User: The target is a bacterial GIY-YIG domain-containing protein, and the binder is a nanobody of 124 residues. Numbers simply count along each chain, not by an antibody scheme.
Target sequence: MFYIYVLESLKNDSLYIGWTTDLKKRLQEHNQGLNLSTKRHKPWKLIYYEACLNKKDAARREKWLKSTHGWRMFKARIREYVHEKSKDLNRNSTTG
Starting binder: QVQLVESVGGLVQPGDSLRLSCAASGPVLSIDIMAWFRQVPGKEREFVSHILWDGRTRYADSVEGRFTISRDSAKRTVYLQMNTLAPEDTAAYYCAAKYAYLDSDGLIKRKWSWGQGTLVTVSS
How does this design sit on the target?

Model: Nothing here has been measured at the bench: the structures and the binding effects are all computed. In the model, the third CDR does much of the work. Binder L107 packs among the target's Y16, S37, H41 and W44, while I108 pairs backbone to backbone with the target's L15 and packs on L15, I17 and W71. Binder K98 forms a salt bridge with the target's D13. From the first CDR, L29 and S30 reach the target's W71, and D32 forms a salt bridge with its K75. In the second CDR, W53 lies over the target's K75, A76, R79 and V82, R56 meets E80 and H83 but sits near the like-charged R79, and R58 packs on T94.

User: Trial 1 changes all three CDRs. How would L29V+L52V+G106Q change the interaction with the target?

Model: Before the change, binder L29 packs on the target's W71, L52 grazes H83 and S86, and G106 skims K66. The trio is predicted to weaken the interaction, by a large margin, so the start remains the running best. V29, V52 and Q106 keep much the same contacts, and the one listed loss is L107's packing on the target's W44. That hardly explains so big a drop.

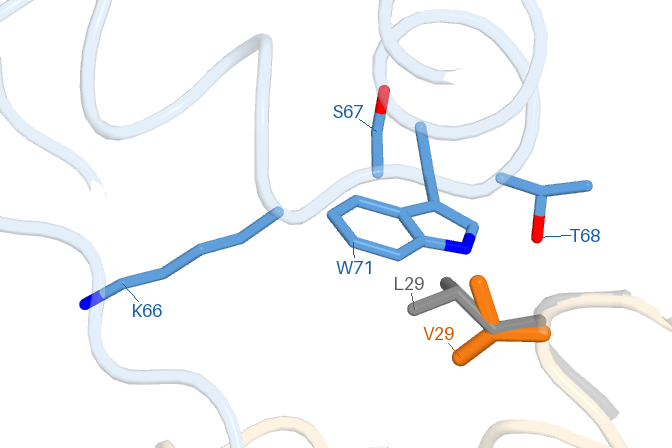
L29V in close-up, with the old side chain gray, the new one orange and target residues K66, S67, T68 and W71 blue. Each close-up shows one of several predicted models, with close polar atoms joined by dashes; the text counts only contacts that most of the models share.

User: Trial 2 goes to the second and third CDRs of the start. For binding to the target, is the R56Y+R58N+L107I variant an upgrade or a downgrade?

Model: The old R56 has mixed surroundings, E80 and H83 on one hand and R79 on the other; R58 packs on T94, and L107 fills the pocket around Y16 and H41. The variant is a predicted upgrade and becomes the running best, carrying all three mutations. Y56 now packs on the target's H83, N58 hydrogen-bonds to S86, and I107 packs on Y16, T38 and H41. The pose also shifts, bringing F47 onto L89 and H50 onto S86. Removing a positive charge from beside R79 may help, though the three mutations can't be separated.

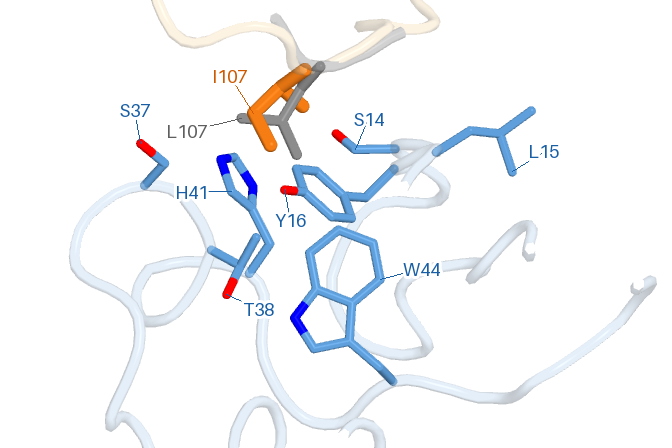
L107I among target residues S14, L15, Y16, S37, T38, H41 and W44.

User: Trial 3 builds on that. Explain what L29E+W53L+D105A does to the binding of the binder.

Model: In the new pose, L29 packs on the target's T68 and W71, W53 on K75 and V82, and D105 in the third CDR only brushes S37. The prediction is that the set enhances binding, and all three mutations join the running best. The backbone of E29 hydrogen-bonds to the target's R72, L53 packs on R72, and the backbone of A105 hydrogen-bonds to S37. Some packing on W71 and H41 goes. An acid near basic R72 is plausibly welcome, but no single mutation can claim the gain.

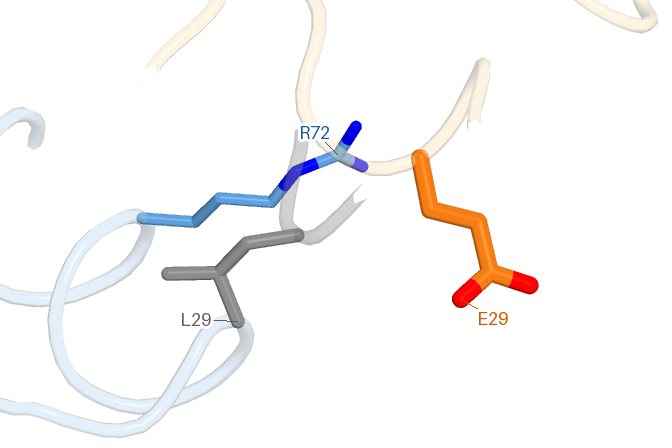
L29E beside target residue R72, with the old binder laid onto the new pose.

User: Trial 4 touches each CDR. What's the binding outcome of D32K+L52I+A100F?

Model: D32 holds its salt bridge with the target's K75, L52 packs on S86, and A100 lies lightly against W71. The outcome is a large predicted reduction, and the running best stands. The model finds no placement it trusts, so there are no new contacts to read. One likely factor is that K32 would set a positive charge against K75, where an acid had been.

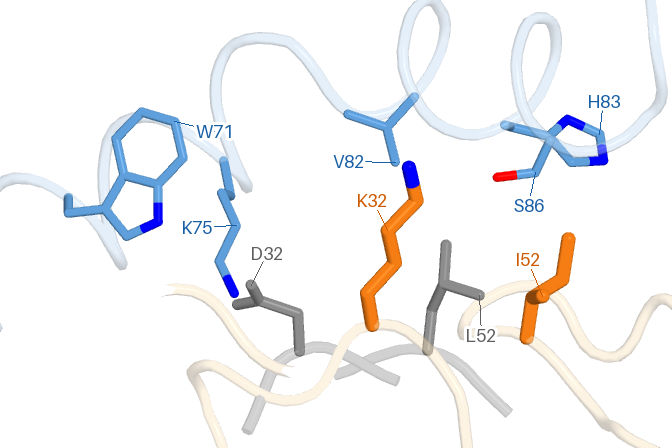
D32K and L52I near target residues W71, K75, V82, H83 and S86.

User: Trial 5 has one mutation in the second CDR and two in the third. Would you keep the D54E+L102T+I108F variant or drop it?

Model: D54 hydrogen-bonds to the target's H83, L102 skims K66, and I108 pairs with L15 while packing on L15 and I17. Drop it; binding is predicted to suffer badly. The binder's placement becomes uncertain, leaving no contacts to compare. Phenylalanine may simply be too bulky for the space I108 fills, though the other two changes could contribute.

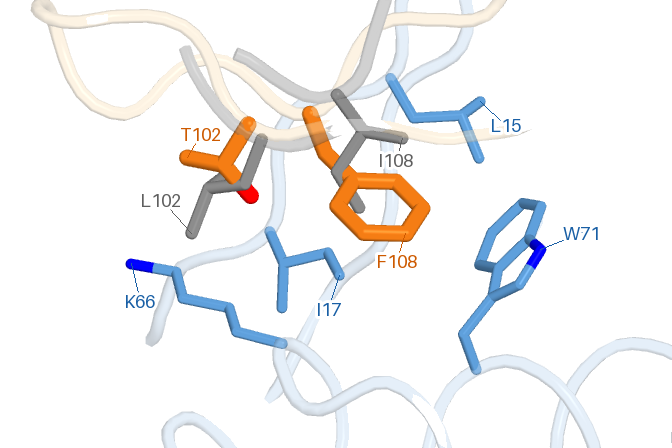
I108F and L102T near target residues L15, I17, K66 and W71.

User: Trial 6 returns to positions 56 and 107. How would Y56E+Y59G+I107T change the interaction with the target?

Model: Y56 packs on the target's H83, its neighbor Y59 lightly touches N90, and I107 packs on Y16, T38, H41 and W44. The prediction is a much weaker interaction, so nothing carries forward. Again the pose can't be relied on. Threonine is smaller and more polar than isoleucine, which probably suits that pocket less well, but the two lost tyrosines cloud the reading.

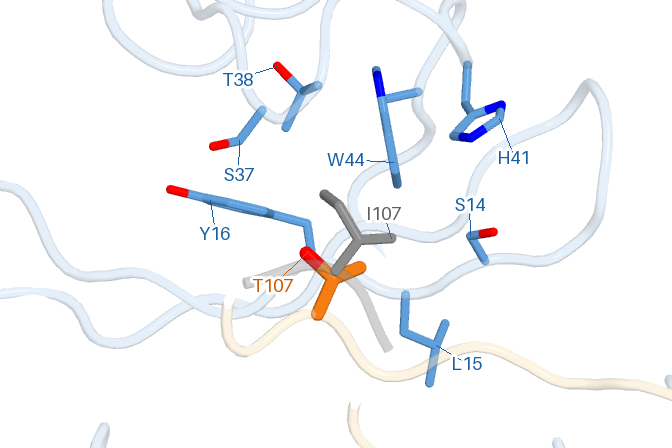
I107T among target residues S14, L15, Y16, S37, T38, H41 and W44.

User: Trial 7 pairs position 28, in the first CDR, with the same two tyrosines. For binding to the target, is the V28A+Y56D+Y59I variant an upgrade or a downgrade?

Model: V28 has no steady contact with the target, Y56 packs on H83, and Y59 grazes N90. This is a predicted downgrade, and the running best holds. D56 still packs on H83 and L52 joins it there, but I59 loses its touch on N90 and N58 loses its hydrogen bond to S86. Aspartate also lacks tyrosine's aromatic ring, a likely cost beside a histidine.

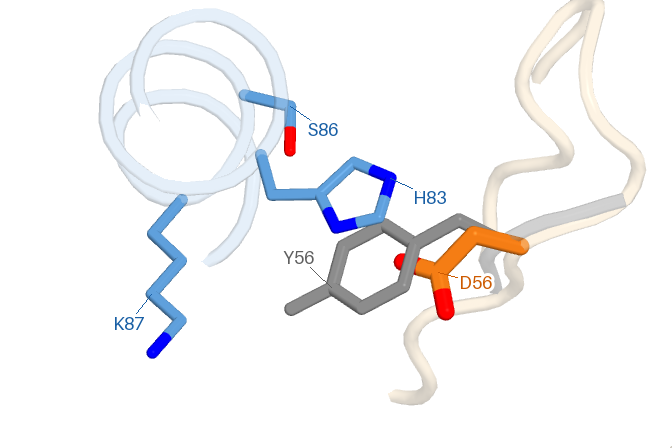
Y56D near target residues H83, S86 and K87.

User: Trial 8 puts back two starting residues, W53 and R56, and D105 with them. Explain what L53W+Y56R+A105D does to the binding of the binder.

Model: In the running best, L53 packs on the target's R72, Y56 on H83, and the backbone of A105 hydrogen-bonds to S37. The reversal is predicted to impair binding and is not kept. W53 moves onto K75 and A76, while R56 and D105 form salt bridges with the target's E80 and R40. Against that, the hydrogen bonds from A105, E29 and N58 all disappear. The new charge pairs apparently don't repay those losses.

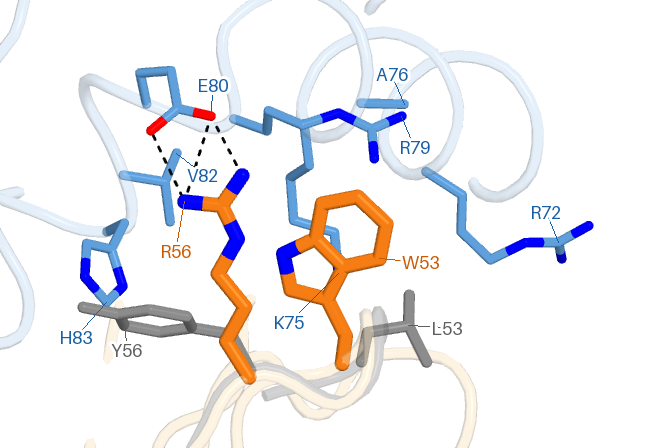
Y56R and L53W near target residues R72, K75, A76, R79, E80, V82 and H83.

User: Trial 9 keeps to small and polar changes, plus a larger residue at 100. What's the binding outcome of V28E+Y56N+A100V?

Model: V28 is away from the target, Y56 packs on H83, and A100 barely reaches W71. A reduction is predicted, and the running best is unchanged. V100 does pack on W71, and N56 stays on H83. However, E29 loses its bond to R72, N58 its bond to S86, and binder R110 its salt bridge with D13. Extra bulk at 100 may disturb neighboring contacts, but that is only one reading.

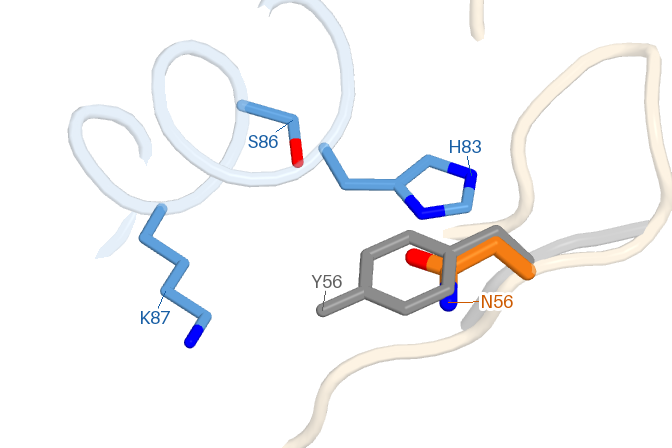
Y56N near target residues H83, S86 and K87.

User: Trial 10 lengthens the acid at 32. Would you keep the D32E+Y56D+L102T variant or drop it?

Model: D32 packs on and salt-bridges the target's K75, Y56 packs on H83, and L102 skims K66. Drop it; binding is predicted to suffer by a large margin. E32 actually keeps the salt bridge and adds a hydrogen bond to W71, so position 32 doesn't visibly explain the fall. T102 loses its touch on K66, and the hydrogen bonds of N58 and A105 go too. Those losses are the likelier cause.

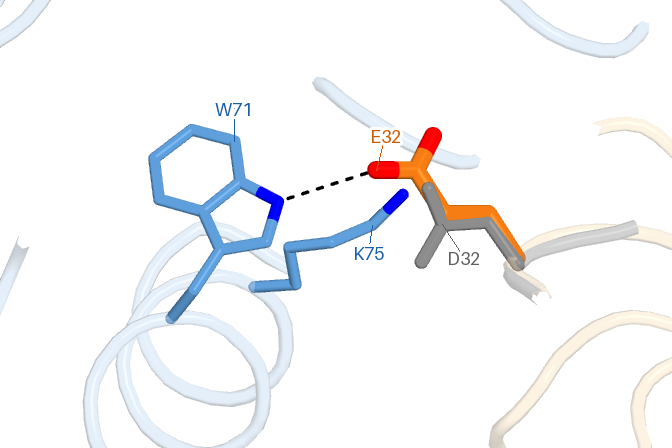
D32E near target residues W71 and K75.

User: Trial 11 puts leucine back at 107. How would V28W+Y56L+I107L change the interaction with the target?

Model: V28 makes no steady contact, Y56 packs on H83, and I107 sits among Y16, T38, H41 and W44. The interaction is predicted to weaken, and the running best stays. W28 only brushes R72, while L56 remains on H83. L107 trades T38 for S37, and I108 swaps its packing on L15 for W71. Leucine's different shape may fit the pocket less neatly, even though several contacts are gained nearby.

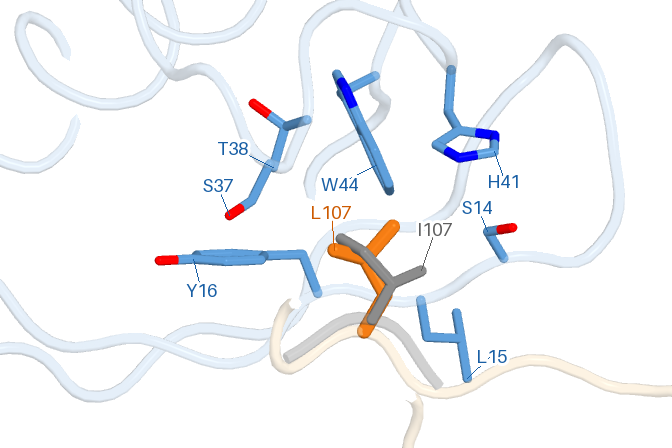
I107L among target residues S14, L15, Y16, S37, T38, H41 and W44.

User: Trial 12 repeats W53 and R56, now with proline at 108. For binding to the target, is the L53W+Y56R+I108P variant an upgrade or a downgrade?

Model: L53 packs on R72, Y56 on H83, and I108 pairs with L15's backbone. A downgrade, and a large one by prediction, so it is set aside. The model offers no dependable pose. Proline is poorly suited to backbone pairing, which is probably a serious handicap at 108, on top of the two changes already seen in a losing set.

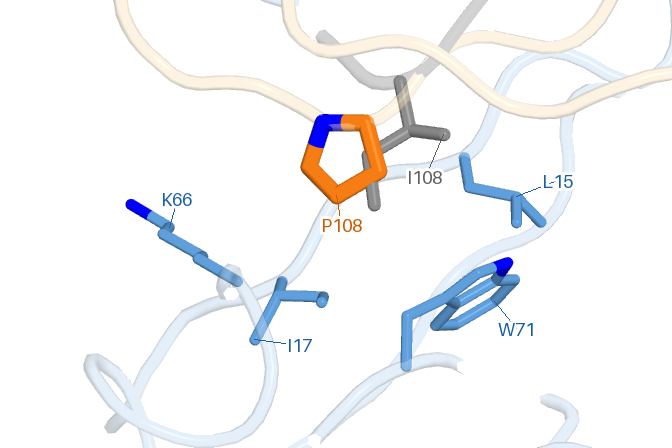
I108P near target residues L15, I17, K66 and W71.

User: Trial 13 stays within the third CDR. Explain what I107R+I108V+R110G does to the binding of the binder.

Model: I107 and I108 fill the greasy part of the interface, and R110 forms a salt bridge with the target's D13. The set is predicted to impair binding severely, and the running best survives. No trustworthy pose emerges. A charged arginine likely sits badly where isoleucine packed, and glycine can't replace R110's charge.

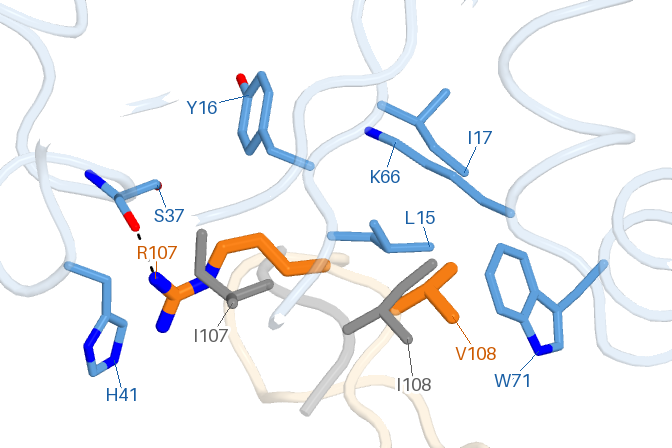
I107R and I108V near target residues L15, Y16, I17, S37, H41, K66 and W71.

User: Trial 14 enlarges positions 52 and 106. What's the binding outcome of H50M+L52Y+G106L?

Model: H50 packs on the target's S86 and L89, L52 on S86, and G106 just touches Y16. A large reduction is predicted, and the mutations are not carried forward. Y52 gains plenty, packing on V82, H83 and S86 with a hydrogen bond to S86. But M50 now only grazes S86, W112 leaves L89, and A105 loses its bond to S37. More contact at one position seems not to make up for losses around it.

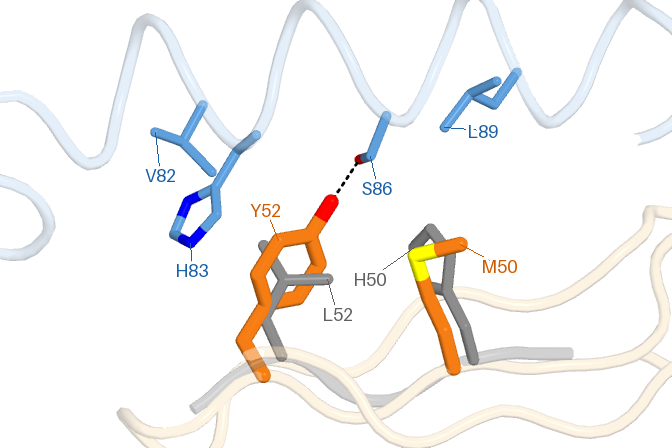
L52Y and H50M near target residues V82, H83, S86 and L89.

User: Trial 15 tries arginine at 107 again, with different partners. Would you keep the Y56H+N58S+I107R variant or drop it?

Model: Y56 packs on H83, N58 hydrogen-bonds to S86, and I107 packs in its pocket. Drop it; binding is predicted to suffer greatly, and the pose is once more unsettled. As before, a charge in a largely nonpolar spot is the likeliest problem, although H56 and S58 may share the blame.

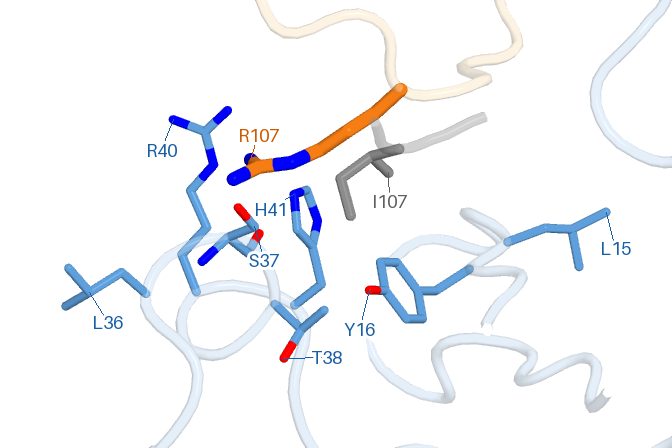
I107R near target residues L15, Y16, L36, S37, T38, R40 and H41, with the variant laid onto the earlier design's pose.

User: Trial 16 swaps one basic residue for another at 98. How would I33L+K98R+G106F change the interaction with the target?

Model: I33, in the first CDR, packs on L89, K98 salt-bridges D13, and G106 barely meets Y16. The interaction is predicted to become far weaker, leaving the running best in place. L33 and F106 keep their old contacts, but R98 has no steady one, and R110 loses D13 as well. The target's acid is left without either partner, a plausible reason for the drop; A105's bond to S37 is also gone.

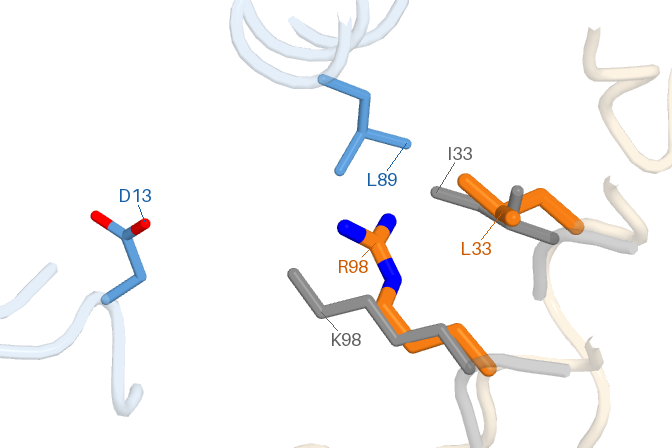
I33L and K98R near target residues D13 and L89.

User: Trial 17 adds two basic residues and removes one. For binding to the target, is the Y56R+N58K+K109V variant an upgrade or a downgrade?

Model: Y56 packs on H83, N58 hydrogen-bonds to S86, and K109 in the third CDR lies close to the like-charged R40. It is a predicted downgrade, again large, and the running best remains. R56 regains E80 but also the unfavorable R79, the side chain of K58 hydrogen-bonds to K87's backbone, and V109 scarcely touches S14. D54 loses H83. Added positive charge near the target's R79 and K87 probably hurts.

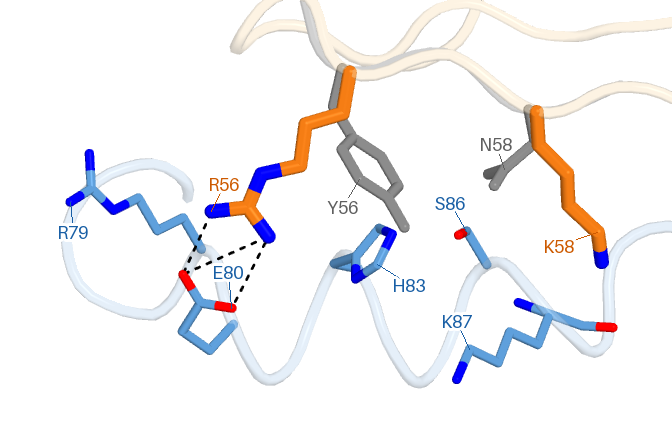
Y56R and N58K near target residues R79, E80, H83, S86 and K87.

User: Trial 18 changes three neighbors in the third CDR. Explain what K109R+R110L+K111E does to the binding of the binder.

Model: K109 sits near the target's R40, R110 salt-bridges D13, and K111 has no steady contact. The set is predicted to enhance binding, so all three mutations enter the running best. R109 packs on H41, L110 packs on D13, and E111 remains free of the target. H50 and W112 lose their packing on L89. K98 still holds D13, which may be why R110's charge can be spared.

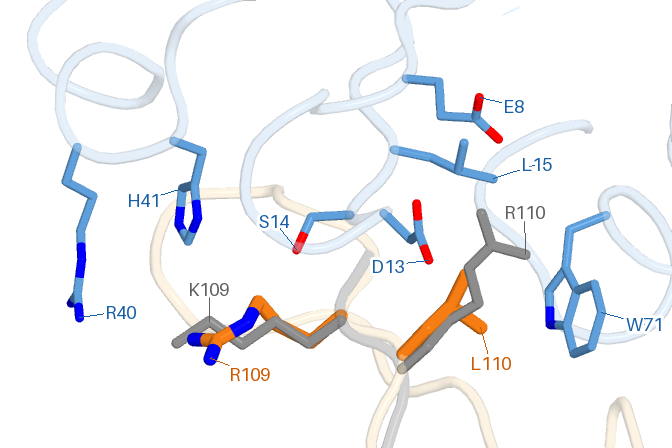
R110L and K109R near target residues E8, D13, S14, L15, R40, H41 and W71.

User: Trial 19 works around W71, on top of that new running best. What's the binding outcome of S30D+A100G+L102A?

Model: S30 lightly touches T68 and W71, A100 packs on W71, and L102 skims K66. A large reduction is predicted, and the mutations are left out. D30 gains a hydrogen bond to T68, but G100 only grazes W71, A102 does no more than L102 did, and I107 loses H41. Trimming side chains here probably costs nonpolar packing.

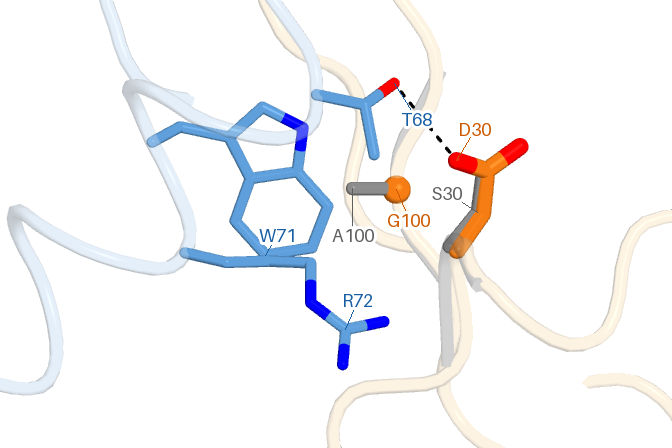
S30D and A100G near target residues T68, W71 and R72.

User: Which design comes out on top, and what does this target want from a binder?

Model: The trial 18 variant is the overall best, predicted to bind far better than the start. It carries L29E, W53L, R56Y, R58N, D105A, L107I, K109R, R110L and K111E.
Final binder: QVQLVESVGGLVQPGDSLRLSCAASGPVESIDIMAWFRQVPGKEREFVSHILLDGYTNYADSVEGRFTISRDSAKRTVYLQMNTLAPEDTAAYYCAAKYAYLDSAGIIRLEWSWGQGTLVTVSS

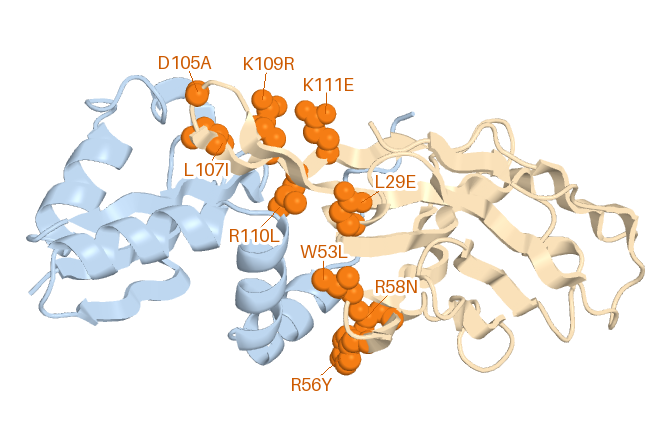
The whole final complex, target pale blue and binder pale orange, with side chains that differ from the start as orange spheres.

Every trial combined three mutations, so these lessons are what the predictions favor, not proof for any one position. The core is 107 and 108. Isoleucine is favored at both: leucine, threonine and arginine at 107, and phenylalanine, valine and proline at 108, appear only in losing sets once isoleucine is in place. Next comes charge. Keep K98 for the target's D13 and an acid at 32 for K75, with aspartate the safer choice. Glutamate at 29, near R72, came in with a gain.

Along the second CDR, the predictions favor tyrosine at 56 against H83, asparagine at 58 for S86, and leucine at 52 and 53. Six replacements for Y56 all sit in losing sets. At 100, alanine suits W71 better than glycine, valine or phenylalanine did in their sets. Avoid extra positive charge near R79 and K87, polar or charged residues in the 107 pocket, and bulk at 106, where glycine was never bettered. Finally, a new contact is no guarantee: several losing variants gained one while giving up hydrogen bonds elsewhere.